Nanobody design against the bacterial ribonuclease VapC

The target, VapC: MTVFLDTNLLVYAQSRDAKSETARQIILEGGVISVQVLNEFTSVLRRKFSMTWDELAEALDDVRTALDTIRPIDLETHSAAVELAREHGLNFYDALIVAAALEAGCDQLLTEDMQAGRRINGLAIVNPFRR

The starting nanobody, numbered sequentially along its chain: QVQLQESGGGSVQAGGSLRLSCVASGSPLSQYKMDWYRQAPGKQRELVAGISLLGRTKYGDFVKGRFTISRDNAKNTVYLQMDSLKPEDTAVYYCAAIETPRSSEDGIYWGHGTQVTVSS

Computed backbone of the complex, before any changes:
């Protein structure tokens, strides 16, 4: 089983939230992300947590070390995301994550922000913080 | 807040080994980046080793593969295995717990230190 991780799991892993320990455990079990997830993670750490670039470099190195697979985003991914957003009523960046997860052949997308229990083209949307 | 207590220091001959322990109480160690620092008489405190929230390690240049940091979250303990010790490693060794993300109060919590003495 191959899982794709949404940005908020990475953000929780750098937080002192009730969900942070669970997020760290999930990341340590491995998974797939895209460069877009990494871009969003970088933006959130700068804006929300006011991390210095040195602190941010450490957090990014943590993610790169823990997750063996970080996939690029290309024109094909973008085109698929546009179609998914239109077809399923997703905001674009959610659709981009779904598109990347489908291209990677993932069985599940772990996210808090999309409707759990939903299935998009064989990809199961799972909220790992709920049963 | 987290409280830290180091142990495992002592005297050893050059080429010997020591294992330092840092036991945390008051908070789960898994919530912190953990560092070991050292300070020799007349010198500034310097980073020896660090371990991140996700287990990534880093070392001061002087370590040159001789030391290994690890953590055991179940025992709320971080370790520093020190091998091939040299007289210049003589110092007081401190563990530090670093909050991530930083709260409105910038949280770095220090242990009391443990003495390491390496004789020739």
């Amino acid at each position: 089983m191959t899982v794709f991780l949404d940005t908020n799991l990475l953000v929780y892993a750098q937080s002192r939230d009730a969900k942070s320990e669970t997020a760290r455990q999930i990341i340590l079990e491995g998974g797939v992300i895209s460069v877009q997830v990494l871009n969003e993670f970088t933006s959130v750490l700068r804006r929300k947590f006011s991390m210095t670039w040195d602190e941010l470099a450490e957090a990014l190195d943590d993610v790169r070390t823990a997750l063996d697979t970080i996939r690029p985003i290309d024109l094909e991914t973008h085109s698929a995301a546009v179609e998914l957003a239109r077809e399923h009523g997703l905001n674009f960046y959610d659709a981009l994550i779904v598109a990347a997860a489908l291209e990677a052949g993932c069985d599940q997308l772990l996210t808090e922000d999309m409707q759990a229990g939903r299935r998009i083209n064989g990809l199961a949307i799972v909220n790992p913080f709920r049963r | 807040q987290v409280q830290l207590q180091e142990s495992g220091g002592g005297s050893v001959q050059a080429g010997g080994s020591l294992r330092l322990s840092c036991v945390a109480s008051g908070s789960p160690l898994s919530q912190y980046k953990m560092d070991w620092y050292r300070q020799a008489p007349g010198k500034q405190r310097e980073l020896v080793a660090g371990i991140s929230l996700l287990g990534r390690t880093k070392y001061g240049d002087f370590v040159k593969g001789r030391f290994t940091i690890s953590r055991d979250n179940a025992k709320n303990t971080v370790y520093l295995q020190m091998d091939s010790l040299k007289p210049e490693d003589t110092a007081v060794y401190y563990c530090a717990a670093i909050e991530t993300p930083r709260s409105s109060e910038d949280g770095i919590y220090w242990g009391h230190g443990t003495q390491v003495t390496v004789s020739s």

All structures and effects on binding described here are computer predictions, not measurements.

What does Arg102Pro, in the nanobody's CDR3, do? Predicted binding is stronger. Arg102 forms a salt bridge with VapC Glu55, which proline only grazes, and the bridge from nanobody Glu99 to VapC Arg16 also disappears. These losses cannot explain the gain, but proline may usefully stiffen the loop. This variant becomes the template, the best design so far, on which the next is built and judged.

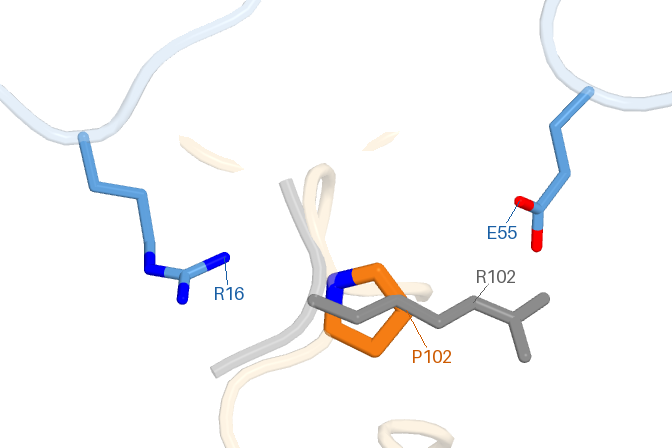
Arg102Pro near VapC Arg16 and Glu55, with the old side chain gray, the new one orange and target residues blue. Throughout, dashed lines are the polar contacts of just the one model drawn; the text counts only contacts that most of the models share.

How does Leu53Ile/Thr100Leu/Pro102Gly fare? Predicted binding is much weaker, and no reliable complex emerges. In the template, CDR2's Leu53 rests against VapC Arg24, and CDR3's Thr100 has a backbone hydrogen bond with VapC Arg16. Altered branching at 53, bulk at 100 or glycine's flexibility could each be responsible.

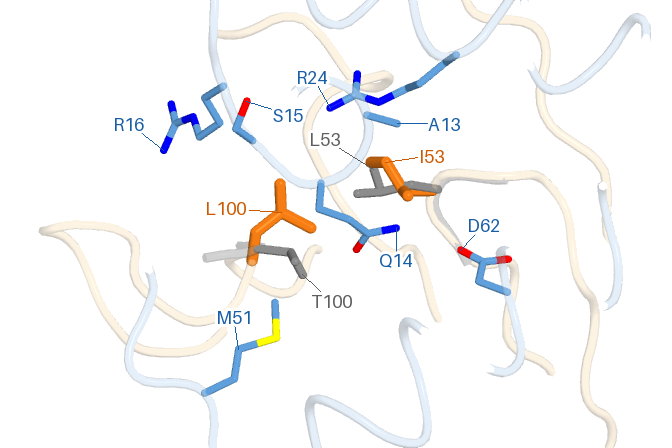
Leu53Ile and Thr100Leu near VapC Gln14, Arg16 and Arg24.

What follows from Leu54Tyr in CDR2? The variant is predicted to bind much more weakly and cannot be placed with confidence. Leu54 nestles among VapC's helical residues Arg24, Ile27, Leu28 and Asp62. This partly hydrophobic pocket probably cannot accommodate tyrosine's long, rigid ring and polar tip.

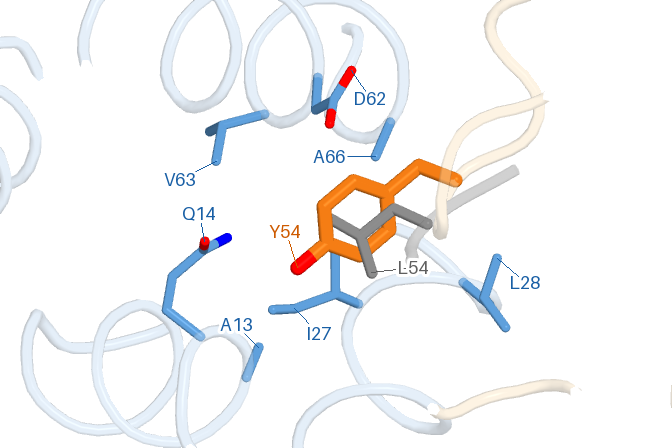
Leu54Tyr with VapC Ile27, Leu28 and Asp62.

What about Pro102Phe? Predicted binding weakens, and the pose becomes uncertain. Pro102 hardly reaches VapC Glu55, so little direct contact is at stake. Its value may lie in restraining CDR3, which phenylalanine cannot do in the same way.

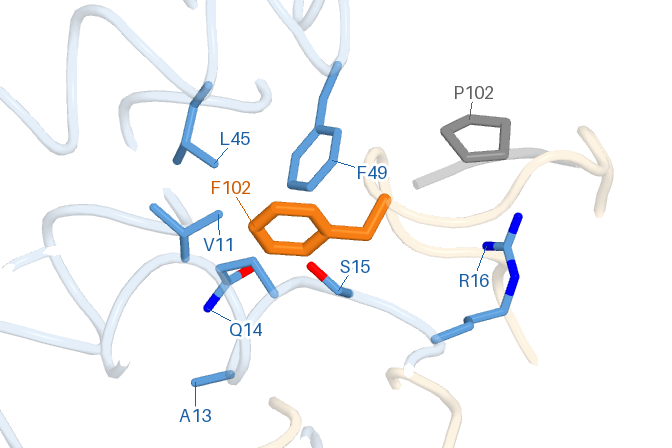
Pro102Phe overlaid on the template's pose, near VapC Arg16 and Phe49.

How does Lys33Tyr/Ser103Glu compare? Binding is predicted to be weaker, with no dependable pose. CDR1's Lys33 pairs with VapC Glu58, whereas CDR3's Ser103 only brushes VapC Arg16. Losing the salt bridge is a plausible cause, though the added glutamate may contribute.

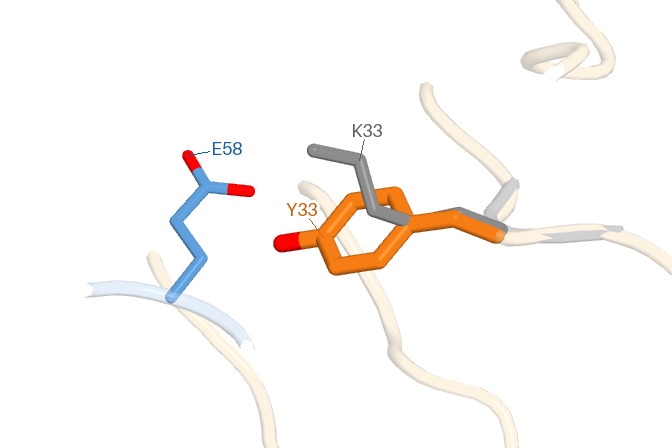
Lys33Tyr overlaid on the template's pose, beside VapC Glu58.

What is the effect of Ser52Ala/Thr100Val/Ser103Ile? Predicted binding is stronger, making this the new template. In CDR2, Ala52 packs against VapC Asp62 where serine made a hydrogen bond, and nanobody Leu53 and Leu54 gain backbone hydrogen bonds to that aspartate. Val100 trades threonine's bond with VapC Arg16 for packing on Gln14, nanobody Tyr32 now meets Arg16, and Ile103 makes no lasting contact. CDR2 may sit better around Asp62, but no substitution can be credited alone.

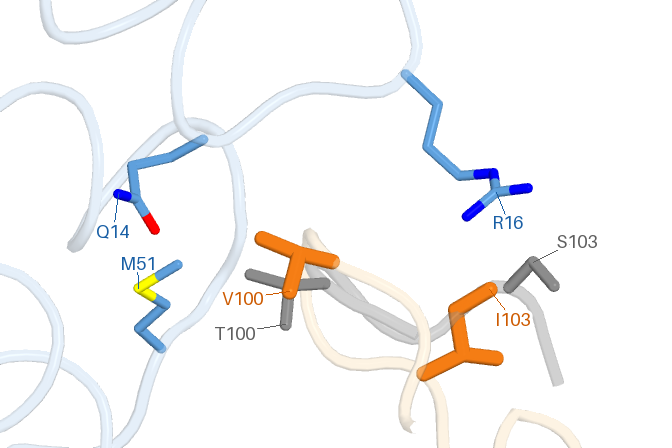
Thr100Val and Ser103Ile near VapC Gln14, Arg16 and Met51.

How does Ala52Leu/Leu54Tyr/Pro101Ile perform? Far weaker binding is predicted, without a trustworthy pose. The template has Ala52 against VapC Asp62, Leu54 in a pocket that now includes Val63 and Ala66, and CDR3's Pro101 against VapC Ser15 and Phe49. All three replacements are larger, suggesting crowding, although tyrosine at 54 was damaging enough by itself.

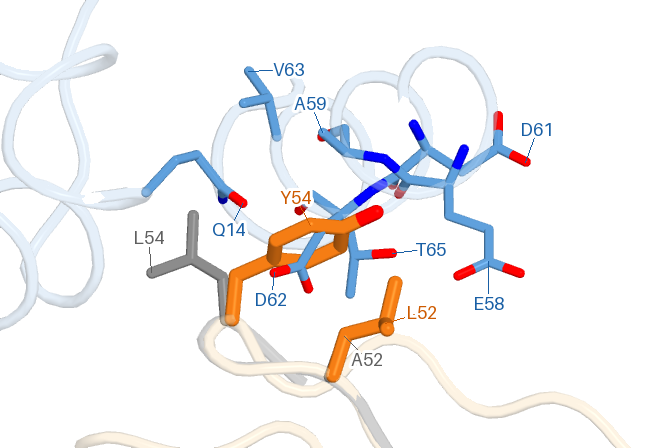
Leu54Tyr and Ala52Leu overlaid on the template's pose, near VapC Glu58, Asp62 and Val63.

What happens with Arg56His in CDR2? Predicted binding strengthens, and histidine joins the template. It keeps arginine's packing on VapC Asp61 and Asp62 and the backbone bond to Asp62, while exchanging the Asp61 salt bridge for a hydrogen bond to Thr65. Nanobody Tyr32 loses its packing on VapC Arg16. A compact polar ring seems to suit this helix surface better than a long, charged chain.

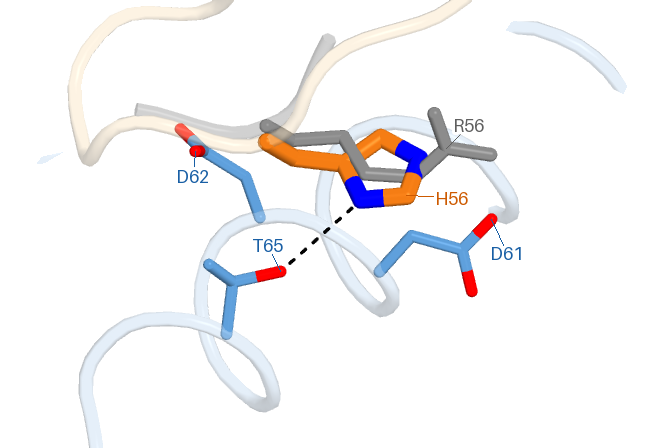
Arg56His with VapC Asp61, Asp62 and Thr65.

What does Pro101Ala do? Predicted binding becomes much weaker, and the model finds no convincing placement. Pro101 lies against VapC Ser15 and the aromatic ring of Phe49. Alanine offers less nonpolar surface and frees the backbone, so both packing and loop shape probably suffer.

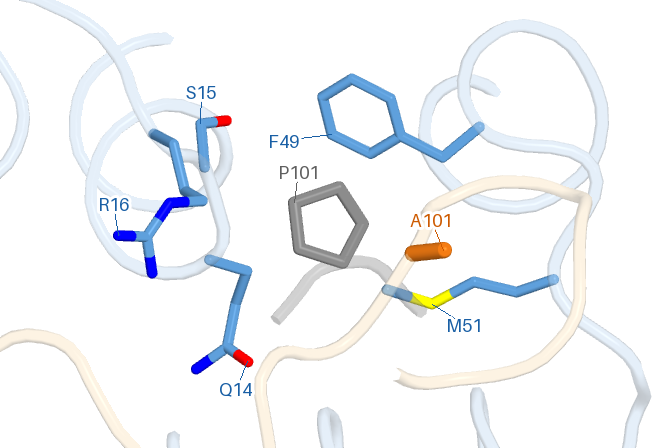
Pro101Ala overlaid on the template's pose, near VapC Ser15 and Phe49.

How does Lys33Arg/Leu54Met/His56Ser turn out? The prediction is weaker binding, although most contacts survive. Arg33 preserves the salt bridge with VapC Glu58. Met54 occupies leucine's pocket but misses VapC Ala66, and Ser56 hydrogen-bonds to VapC Asp62 instead of Thr65, which it still touches. Small losses of fit may add up, but their shares are unknown.

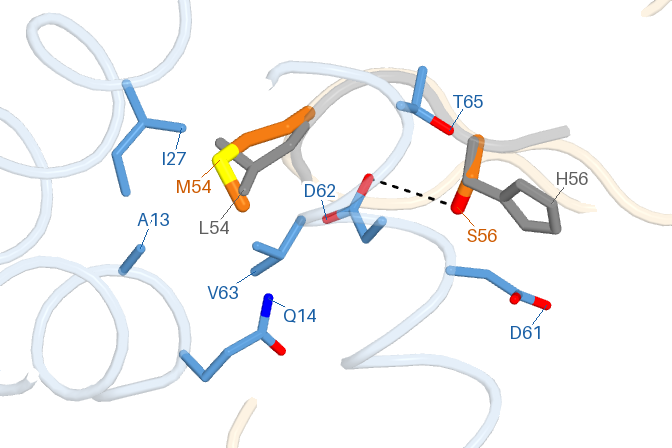
Leu54Met and His56Ser near VapC Ile27, Asp62 and Thr65.

What comes of Gly55Glu/Glu99Asp/Pro101Leu? Predicted binding is far weaker, leaving the pose unresolved. CDR2's Gly55 bonds through its backbone to VapC Asp62, so glutamate here could bring like charges together. Aspartate shortens the side chain resting on VapC Arg16, and leucine displaces the proline on VapC Phe49. Removing that proline was already costly on its own.

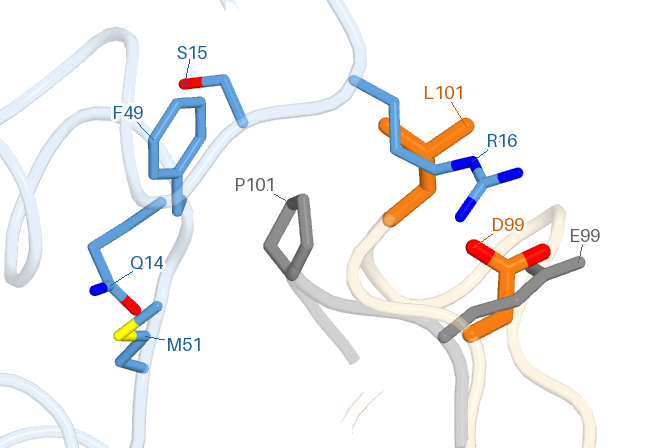
Pro101Leu and Glu99Asp overlaid on the template's pose, near VapC Arg16 and Phe49.

And Tyr32Lys/His56Ile/Glu99Arg? Much weaker binding is predicted. Nanobody Tyr32 in CDR1 skims VapC Arg16 and Glu99 packs on it, but neither positive replacement holds a steady contact, perhaps through repulsion. Ile56 retains packing on VapC Asp61 and Asp62 but cannot hydrogen-bond to Thr65 as histidine does. New CDR3 contacts with VapC Ser15, Arg16 and Met51 evidently do not compensate.

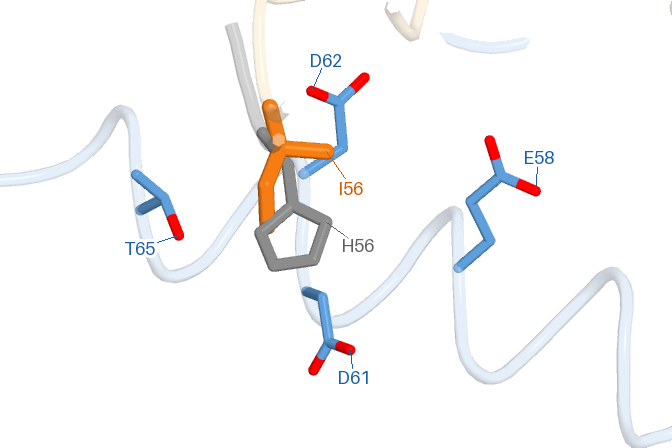
His56Ile with VapC Asp61, Asp62 and Thr65.

What is the result of Ser30His in CDR1? Predicted binding is about the same, so the template stands. Ser30 hydrogen-bonds to VapC Glu21 and, through the backbone, to Arg24, while histidine simply packs on Glu21. Those bonds appear replaceable.

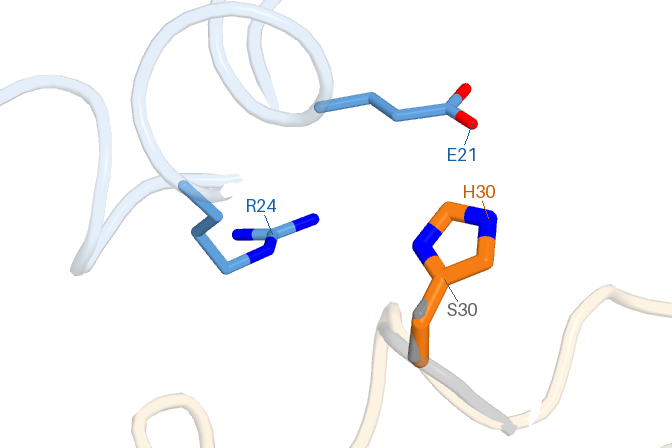
Ser30His beside VapC Glu21 and Arg24.

How does Ser30His/Glu99Leu compare? Predicted binding again changes little, and neither substitution is kept. His30 rests on VapC Glu21 as before, and Leu99 packs on VapC Arg16 as glutamate did, suggesting that negative charge is dispensable here. CDR3 gains some packing on VapC Ser15 and Met51 but loses it on Glu55.

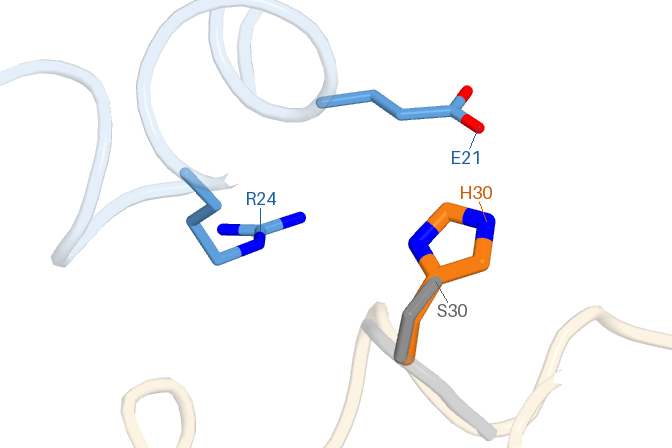
Ser30His from the double variant, with VapC Glu21 and Arg24.

What does Gly55Asn/Val100Ala bring? Predicted binding is stronger, and both enter the template. Asn55 keeps glycine's backbone bond to VapC Asp62. Where valine skimmed VapC Gln14, Ser15 and Arg16, alanine packs on Ser15. Nanobody Pro101 and Pro102 gain backbone hydrogen bonds with Arg16, and Pro101 shifts from Ser15 to VapC Met51, while Pro102 leaves Glu55. The smaller residue may let CDR3 settle against the target's loop, though asparagine could share the credit.

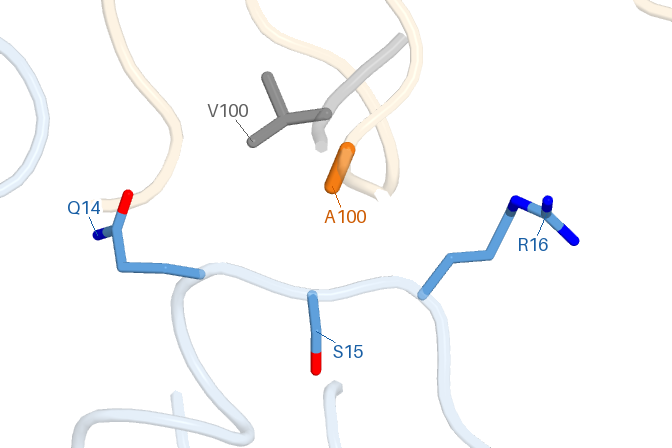
Val100Ala with VapC Gln14, Ser15 and Arg16.

How does Gln31Leu/Ala52Asp fare? Predicted binding is much weaker, and no credible pose is found. CDR1's Gln31 has only glancing contact with VapC Arg24, but Ala52 sits directly against VapC Asp62. Repulsion between two aspartates is the likelier cause, although it is not tested separately.

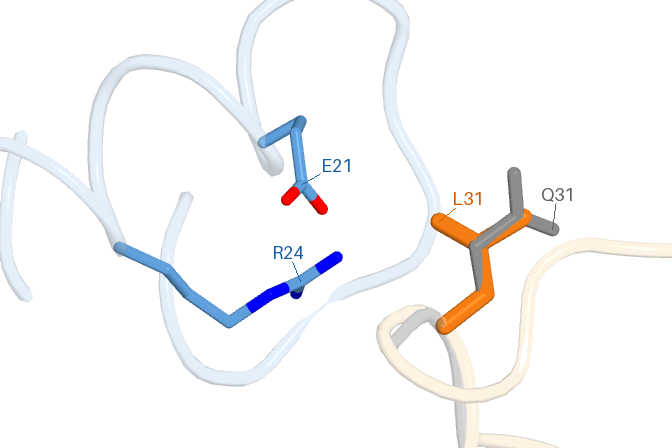
Gln31Leu overlaid on the template's pose, near VapC Glu21 and Arg24.

What happens with Leu53Gln/Glu99Leu? The variant is predicted to bind far more weakly. Gln53 keeps leucine's contact with VapC Arg24 and backbone bond to Asp62 but loses the packing on Gln14. Leu99 packs on VapC Arg16, which glutamate now scarcely reaches, while nanobody Pro102 stops doing so. Since Leu99 was tolerated in an earlier template, suspicion falls on the polar residue at 53.

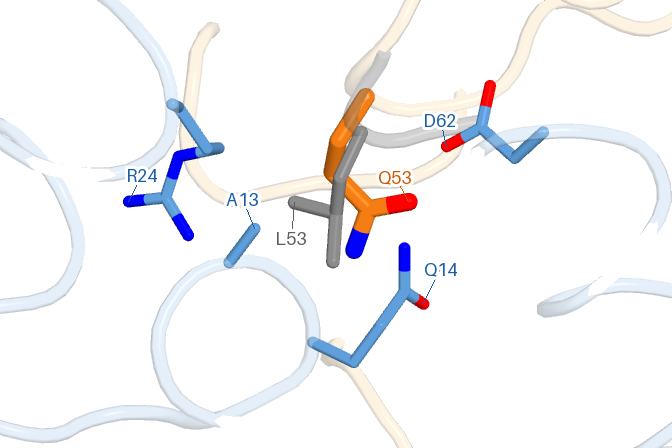
Leu53Gln with VapC Gln14, Arg24 and Asp62.

The best design overall is the Gly55Asn/Val100Ala variant, which differs from the start by Ser52Ala/Gly55Asn/Arg56His/Thr100Ala/Arg102Pro/Ser103Ile. Its predicted binding is far stronger than the starting nanobody's, and its interface is modelled with confidence.

Its sequence: QVQLQESGGGSVQAGGSLRLSCVASGSPLSQYKMDWYRQAPGKQRELVAGIALLNHTKYGDFVKGRFTISRDNAKNTVYLQMDSLKPEDTAVYYCAAIEAPPISEDGIYWGHGTQVTVSS

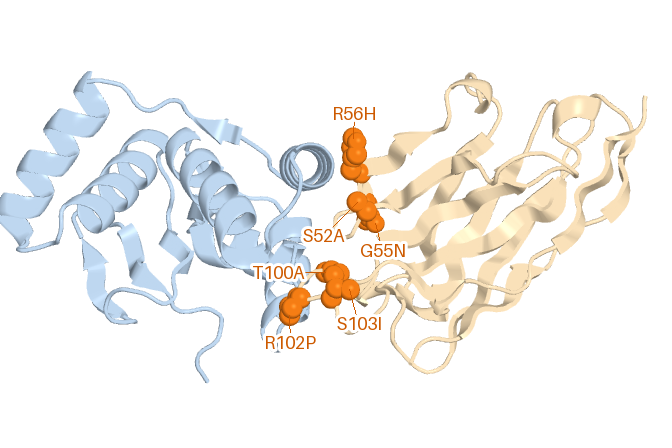
The final complex, with VapC pale blue, the nanobody pale orange and side chains that differ from the start as orange spheres.

The predictions favor a binder that grips VapC's helices with CDR2. Leucine at 54 fills the pocket around VapC Ile27, Leu28, Val63 and Ala66, leucine at 53 covers Gln14 and Arg24, and the backbone from 53 to 56 hydrogen-bonds to Asp62. Position 52 appears to suit a small, uncharged side chain, and 56 a histidine that reaches VapC Thr65. Nanobody Lys33 and Lys58 supply positive partners for VapC Glu58, while position 30 is more forgiving.

In CDR3, the predictions favor a small residue at 100 and prolines at 101 and 102, lying against VapC Ser15, Arg16, Phe49 and Met51. They argue against tyrosine at 54 and against replacing either proline. With less certainty, since these substitutions came in combinations, they also disfavor acidic residues beside VapC Asp62, positive ones facing Arg16, and a polar side chain at nanobody position 53.